Q: The target is a response regulator receiver domain-containing protein from Nocardioides aurantiacus, possibly just one domain of it, and the binder is an 89-residue minibinder.

Target sequence: MQTTAAMPTVEPSVGSRTVLIVDDVEESRDLLMWQLERDSQLHVIGQAADGQEAVARAAELQPDLVVLDLNMPRRDGLTTIPQLYNVAPRTRVVVLTSYNSQEALHAAADLGAVKCLLKGMRRADLLSALHRALGLAD

Starting binder: MRRLRLSPEQLEALREVVKAFLVVMYGRDPISKEFRREYEDALREMRAEDPKRFMRVMDRILERLARVDPRAVDVIERFERAFGGEERQ

Predicted structure:
């Protein structure tokens, strides 16, 4: 953790949007962060391992976008959505999950998720969907 | 000469780790081939662009696998053998 030789910094793009990643699998959060940080329009500013942490981090960070996995222990994902909007009313919630339960996806949409996506999308398609959820590219 | 591509042995080892890991972490439902492929592709991209980060992520995956599935020892050992001199400086 030495920083006397600062890494070169690239200034964030004007208008880049901030992202909070929520998934109980740390290694999957690392990969998603890797995928998103390569996009100049997105900037990951935090991670959370469950819904309670997600709400606390969203309140602190006020992200533009929350990418939320519904497949977390104790069925935490659906109840998290309205809590996120309560603490970060300008955020957009996108569900990105490994499950294809139509009942759960409809419930997430009813609770205010702006898009519901399945893991396994190609990176370009994922980024395009996230951009559209934020109103960036169409 | 920069050798960022995976050898066939390294690619096979990576694929087996990913398969075992996703089954353990998400295996209540069938793991789609698309999810597994995208996970593998993201790791391969990470390795090509940031090999140290790739190894840190893989070390965490292997550590988790060892903790939650003791029967994965052969998969873990194969990965460690195939990547044992890579990007460790």
């Amino acid at each position: 953790m030495q920083t006397t030789a600062a890494m070169p910094t690239v200034e964030p793009s004007v208008g880049s949007r901030t992202v909070l990643i929520v998934d109980d699998v740390e290694e999957s959060r690392d990969l998603l962060m890797w995928q998103l940080e390569r996009d100049s329009q997105l900037h990951v500013i935090g991670q959370a391992a469950d819904g309670q942490e997600a709400v606390a981090r969203a309140a602190e960070l006020q992200p533009d976008l929350v990418v939320l996995d519904l497949n977390m222990p104790r069925r935490d994902g659906l109840t998290t959505i309205p809590q996120l909007y309560n603490v970060a009313p300008r955020t957009r919630v996108v569900v990105l999950t490994s499950y294809n339960s139509q009942e759960a996806l409809h419930a997430a949409a009813d609770l205010g998720a702006v898009k519901c996506l399945l893991k396994g999308m190609r990176r370009a398609d994922l980024l395009s969907a996230l951009h559209r959820a934020l109103g960036l590219a169409d | 000469m920069r050798r960022l591509r995976l050898s066939p042995e390294q690619l096979e080892a990576l694929r087996e780790v990913v398969k075992a890991f996703l089954v353990v972490m998400y295996g209540r439902d069938p793991i789609s081939k698309e999810f597994r492929r995208e996970y593998e592709d993201a790791l391969r991209e990470m390795r090509a662009e940031d090999p140290k980060r790739f190894m840190r992520v893989m070390d965490r995956i292997l550590e988790r696998l060892a903790r939650v599935d003791p029967r994965a020892v052969d998969v873990i050992e194969r990965f460690e053998r195939a990547f044992g001199g890579e990007e460790r400086q």

Where do they meet?

A: Along the target helix carrying E26, E27, D30, L31, W34, Q35 and R38, and at nearby stretches around S98 and from K119 to R123. Every structure and outcome here is computed, not measured in a laboratory.

Q: Is E38M/I61L good or bad for binding?

A: Bad, the prediction says, so the starting design stays. In binder helix 2, methionine still rests against target G120 but loses the glutamate's hydrogen bond to target Q35. In helix 3, leucine meets target E27 as isoleucine does. The lost polar bond may be the cost.

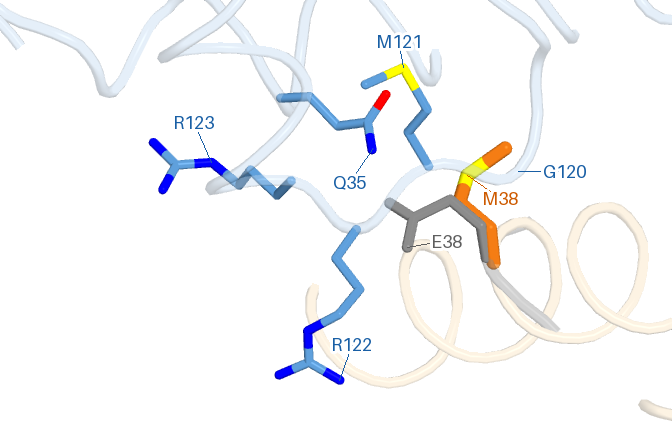
E38M beside target Q35 and G120 to R123, with the old side chain gray, the new one orange and target residues blue. Dashes in these pictures mark polar contacts in a single prediction; some don't hold up in repeat predictions, and the text doesn't count them.

Q: What's the binding outcome of E38N/A42E?

A: A predicted improvement, and both mutations carry forward. In helix 2, N38 trades the bond to target Q35 for one to the target's G120 backbone. E42 keeps alanine's contacts with target L31 and Q35, and also hydrogen-bonds to target W34 and forms a salt bridge with target R123. Binder E45 pairs with R123 too. These gains seem to outweigh some lost helix 1 contacts.

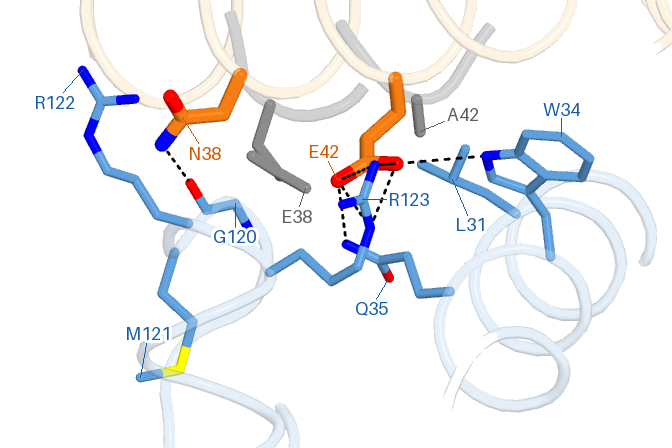
A42E and E38N with target L31, W34, Q35, G120 and R123.

Q: How does E45L/R60Y/I61T/R64A affect recognition of the target?

A: Predicted recognition suffers badly against the best design so far. In helix 2, L45 touches target W34 but cannot pair with R123. In helix 3, Y60 and A64 give up salt bridges to target E26, D30 and E27, and the smaller T61 hardly reaches E27. Losing so many charge pairs together probably hurts.

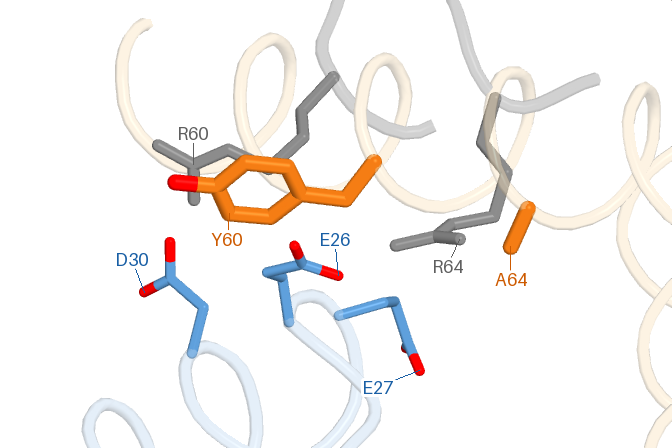
R60Y and R64A near target E26, E27 and D30.

Q: True or false: E42W/R53W makes the binder weaker.

A: True, it is predicted to be much weaker. W42 lies against target L31, Q35 and G120, but the links to target W34 and R123 go, as does binder E45's salt bridge. In helix 3, W53 keeps contact with W34 but loses the bridge to target E37. Aromatic bulk seems a poor substitute for these charges.

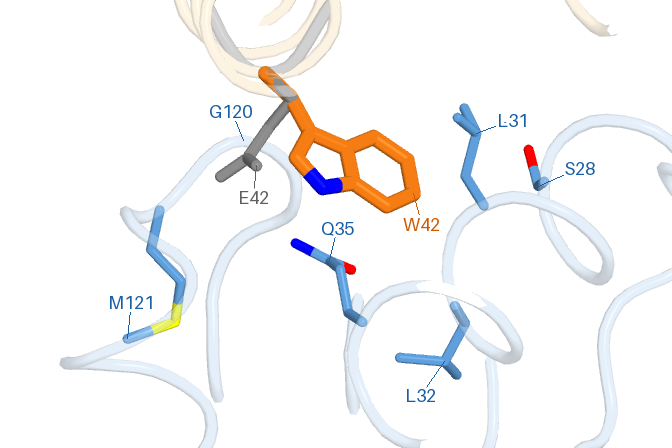
E42W near target L31, Q35 and G120, with the old binder laid onto the new pose.

Q: Could E34K/I61Y weaken the interaction?

A: Yes, it likely does in the model. Binder E34 in helix 2 only grazes target G120, and lysine finds no stable partner. Y61 touches target E27 as before, while binder E42 loses its hydrogen bond to target W34. The contacts at the mutated positions explain little.

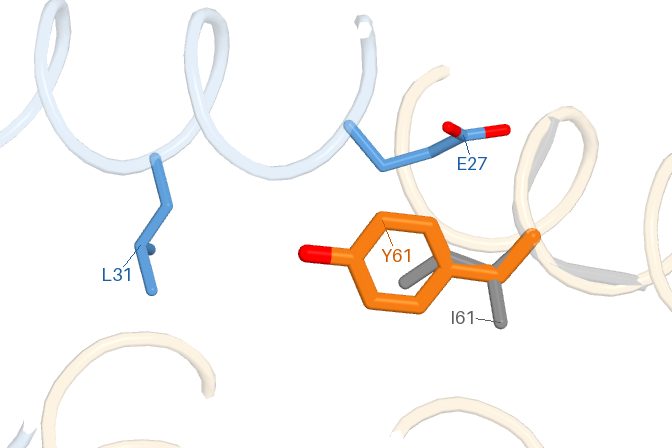
I61Y beside target E27 and L31.

Q: Good or bad for binding: F35L/E45R?

A: Bad, as modelled. In helix 2, leucine keeps phenylalanine's contact with target K119 but not G120. R45 puts a positive charge beside target R123, replacing attraction with likely repulsion, and binder E42 loses its bridge to that arginine too.

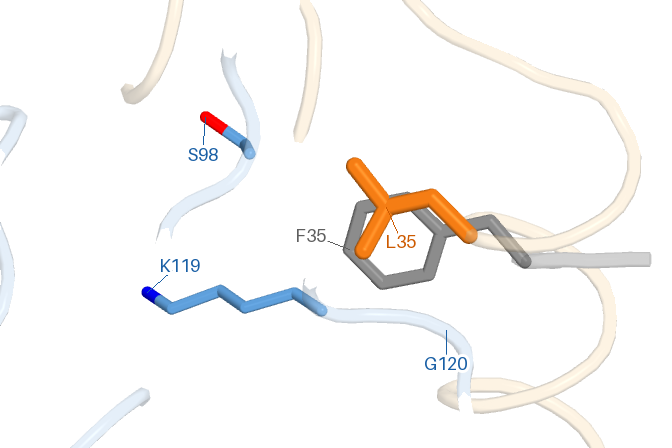
F35L with target S98, K119 and G120.

Q: What does E42D/E45D do to binding?

A: A reduction is predicted. Both helix 2 residues stay negative but are one carbon shorter, and both lose target R123. They settle against target W34, with D42 hydrogen-bonding to target Q35. Binder E49 picks up R123, apparently without making up the loss, so reach seems to matter as well as charge.

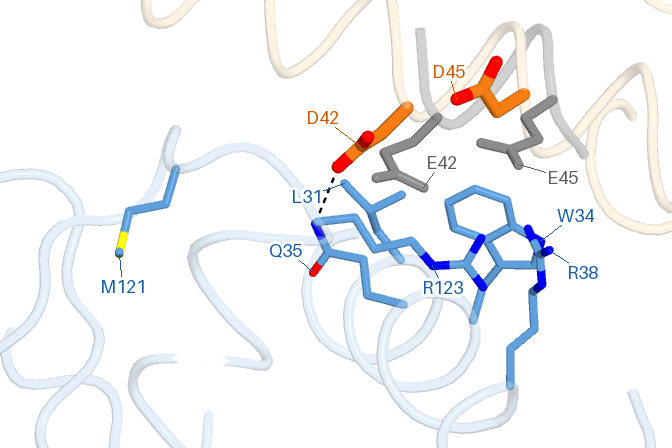
E42D and E45D near target W34, Q35 and R123.

Q: Can you help me understand how Y26M/E34I/E45V/E49G affects recognition?

A: Predicted recognition drops sharply, and the mutant has no reliable placement on the target. It removes the helix 1 tyrosine that hydrogen-bonds to target S28, and the helix 2 glutamates that pair with target R123 and R38. Binder E34 has little contact to lose. Glycine may also loosen helix 2, but the causes cannot be separated.

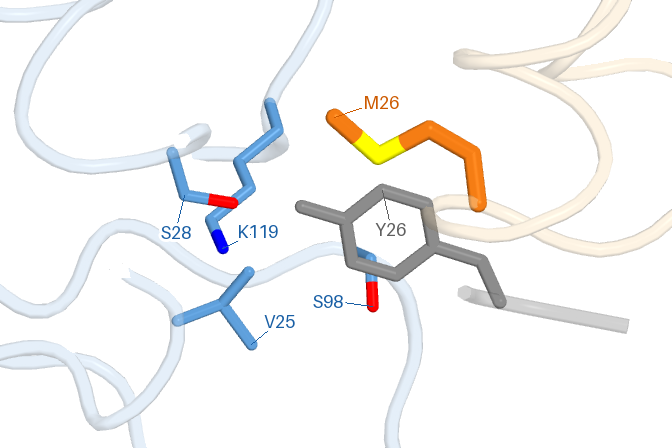
Y26M near target V25, S28, S98 and K119.

Q: True or false: P30L/E45A/I61L/R64E weakens binding.

A: True, according to the prediction. Binder loop position 30 has no lasting contact either way, and L61 still meets target E27. A45 cannot pair with target R123, and binder E42's bridge goes too. E64 puts an acid against target E27 where arginine supplies a salt bridge. The charge changes are the likely cause.

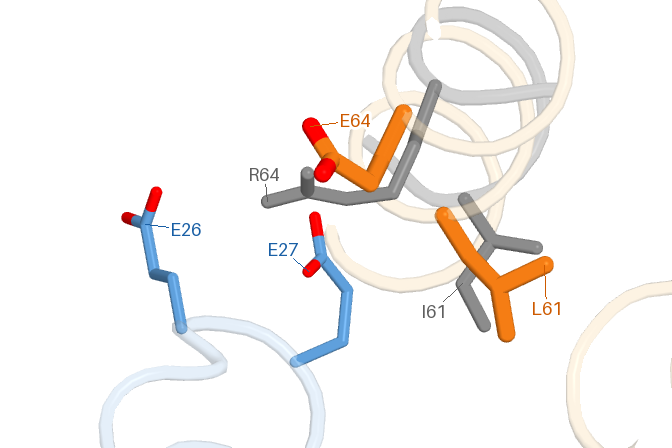
R64E and I61L beside target E26 and E27.

Q: Could E45R/R60Q weaken the interaction?

A: Yes, weaker binding is expected. R45 again faces the like charge of target R123. In helix 3, neutral Q60 hydrogen-bonds to target E26 in place of salt bridges to E26 and D30. Both mutants carrying E45R fare worse, so R60Q may not be responsible.

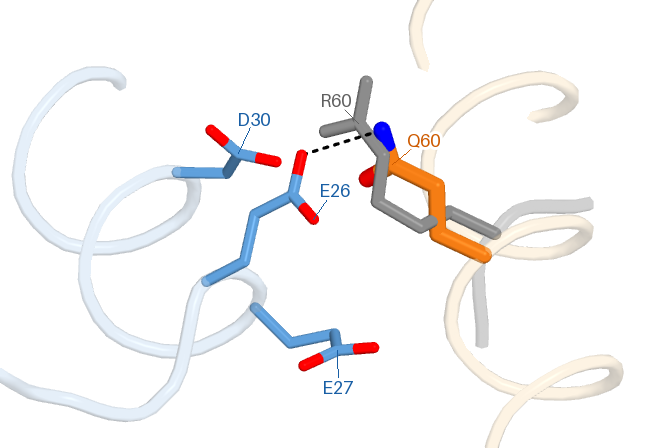
R60Q with target E26, E27 and D30.

Q: Is Y39H/R53Y good or bad for binding?

A: Very bad in the prediction, which cannot place the binder with confidence. In the best design so far, Y39 in helix 2 rests on target L31, while R53 lies against target W34 and pairs with E37. Histidine offers less hydrophobic surface and tyrosine has no positive charge, so either could contribute.

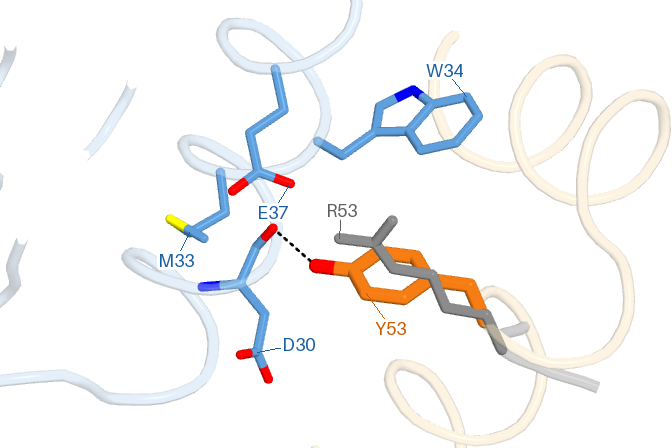
R53Y near target D30, M33, W34 and E37.

Q: What's the binding outcome of F21H/N38L/R60K/I61K?

A: A large predicted reduction, with no dependable pose to inspect. Leucine's side chain cannot make N38's hydrogen bond to the target G120 backbone. F21 in helix 1 and I61 in helix 3, both against target E27, become more polar, while K60 keeps its charge. No single mutation can be blamed.

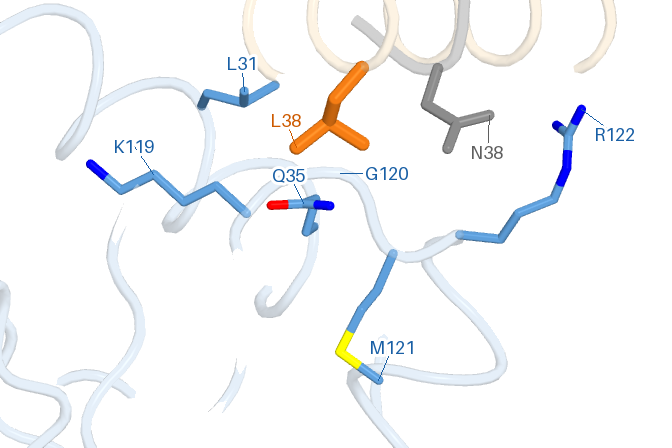
N38L near target L31, Q35 and K119 to R122.

Q: How does Y39S/M46R/E49Y/R64P affect recognition?

A: Recognition is predicted to suffer severely, and the binding arrangement becomes uncertain. The mutations replace helix 2 side chains that cover target L31 and W34, and remove the charges that pair with target R38 and E27. Proline may also distort helix 3.

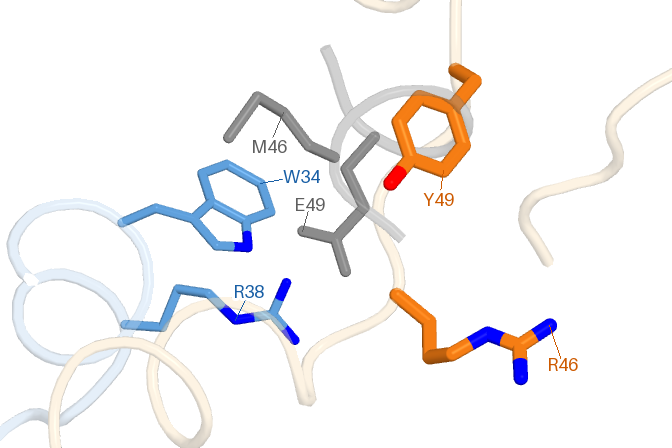
M46R and E49Y near target W34 and R38, with the mutant laid onto the earlier design's pose.

Q: True or false: P30L/N38D makes the binder weaker.

A: True, as computed. In the binder loop, L30 gains contact with target Y99. D38 stays against target G120 but loses the backbone hydrogen bond and the contact with target R122. Aspartate matches asparagine's size but lacks its hydrogen-bond donor, which may be what this spot needs.

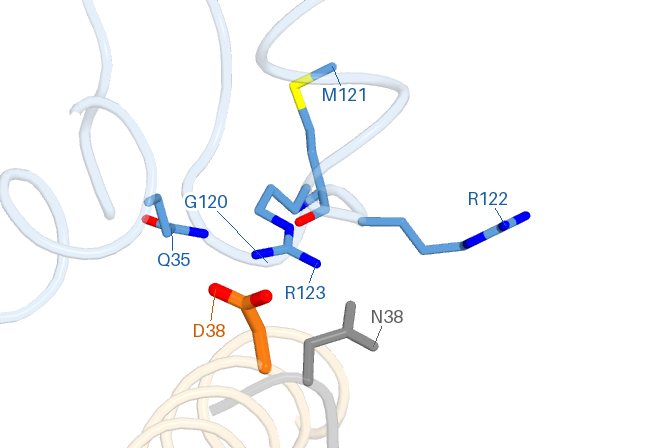
N38D beside target Q35 and G120 to R123.

Q: Could F21W/F35G weaken the interaction?

A: Unlikely; it is predicted to strengthen it, and this becomes the best design so far. In helix 1, tryptophan keeps the contact with target E27, adds a hydrogen bond through its ring NH and reaches target L31. G35 gives up most of phenylalanine's contact with target K119 and G120, but binder I31, N38 and Y39 gain contacts with target S98, M121 and K119, respectively. Removing the ring may let those neighbours settle closer, though either mutation could drive the gain.

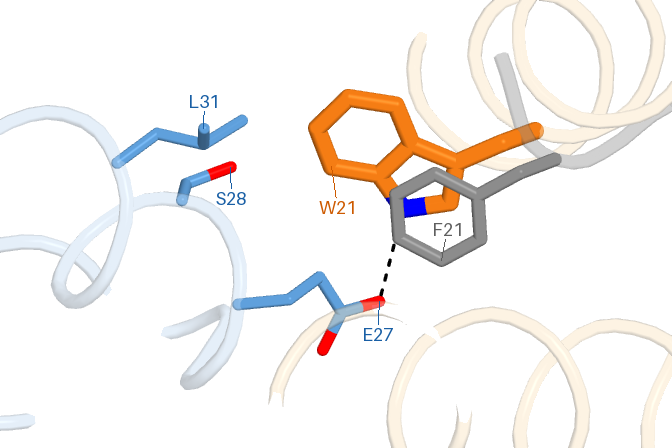
F21W with target E27, S28 and L31.

Q: Good or bad for binding: P30A/R60L/E63A/L65V?

A: Good, the prediction says, and all four carry forward. In helix 3, L60 rests against target E26 and E27 without arginine's salt bridges, so those appear dispensable here. Binder R53 gains a hydrogen bond to the target D30 backbone, and binder E42 gains one to target Q35. A30 only brushes the target, and positions 63 and 65 stay out of steady contact, so the source of the gain is unclear.

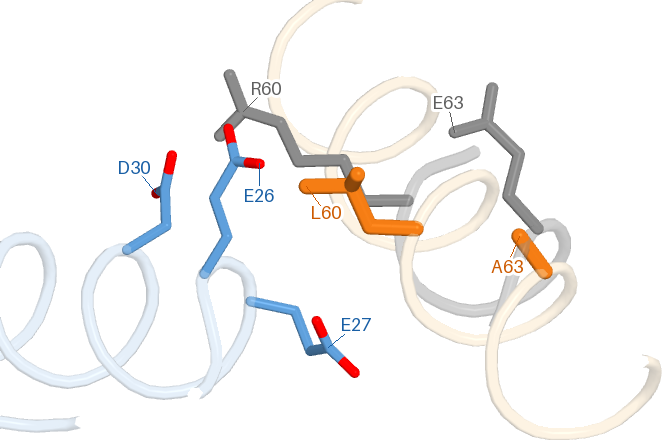
R60L and E63A near target E26, E27 and D30.

Q: Which design is best overall?

A: The one carrying F21W/P30A/F35G/E38N/A42E/R60L/E63A/L65V. Its predicted binding is far better than the starting design's, and its interface is modelled with confidence.

Final binder: MRRLRLSPEQLEALREVVKAWLVVMYGRDAISKEGRRNYEDELREMRAEDPKRFMRVMDLILARVARVDPRAVDVIERFERAFGGEERQ

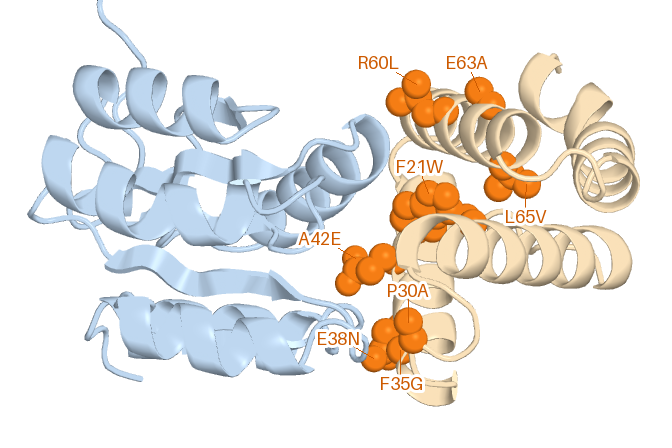
The whole final complex, with the target pale blue, the binder pale orange and side chains that differ from the start as orange spheres.

Q: What does this target want from a binder?

A: The predictions favor charge matched to each patch: long acidic side chains at binder positions 42 and 45 for target R123, and arginines at 53 and 64 for target D30, E37 and E27. They also favor asparagine at 38 for the target G120 backbone, and tryptophan at 21 for target E27 and L31.

Binder Y39 and L43 cover target L31, binder M46 and E49 lie against target W34, binder I61 meets target E27, and binder Y26 sits by target S98 and K119. Position 35 can do without a ring, and position 60 without a charge, at least alongside their accompanying mutations.

The predictions disfavor a positive charge facing target R123, an acid at 64, shorter acids at 42 and 45, aromatics at 53, and loss of the amide at 38. Because the mutations always come in groups, each of these preferences is an inference.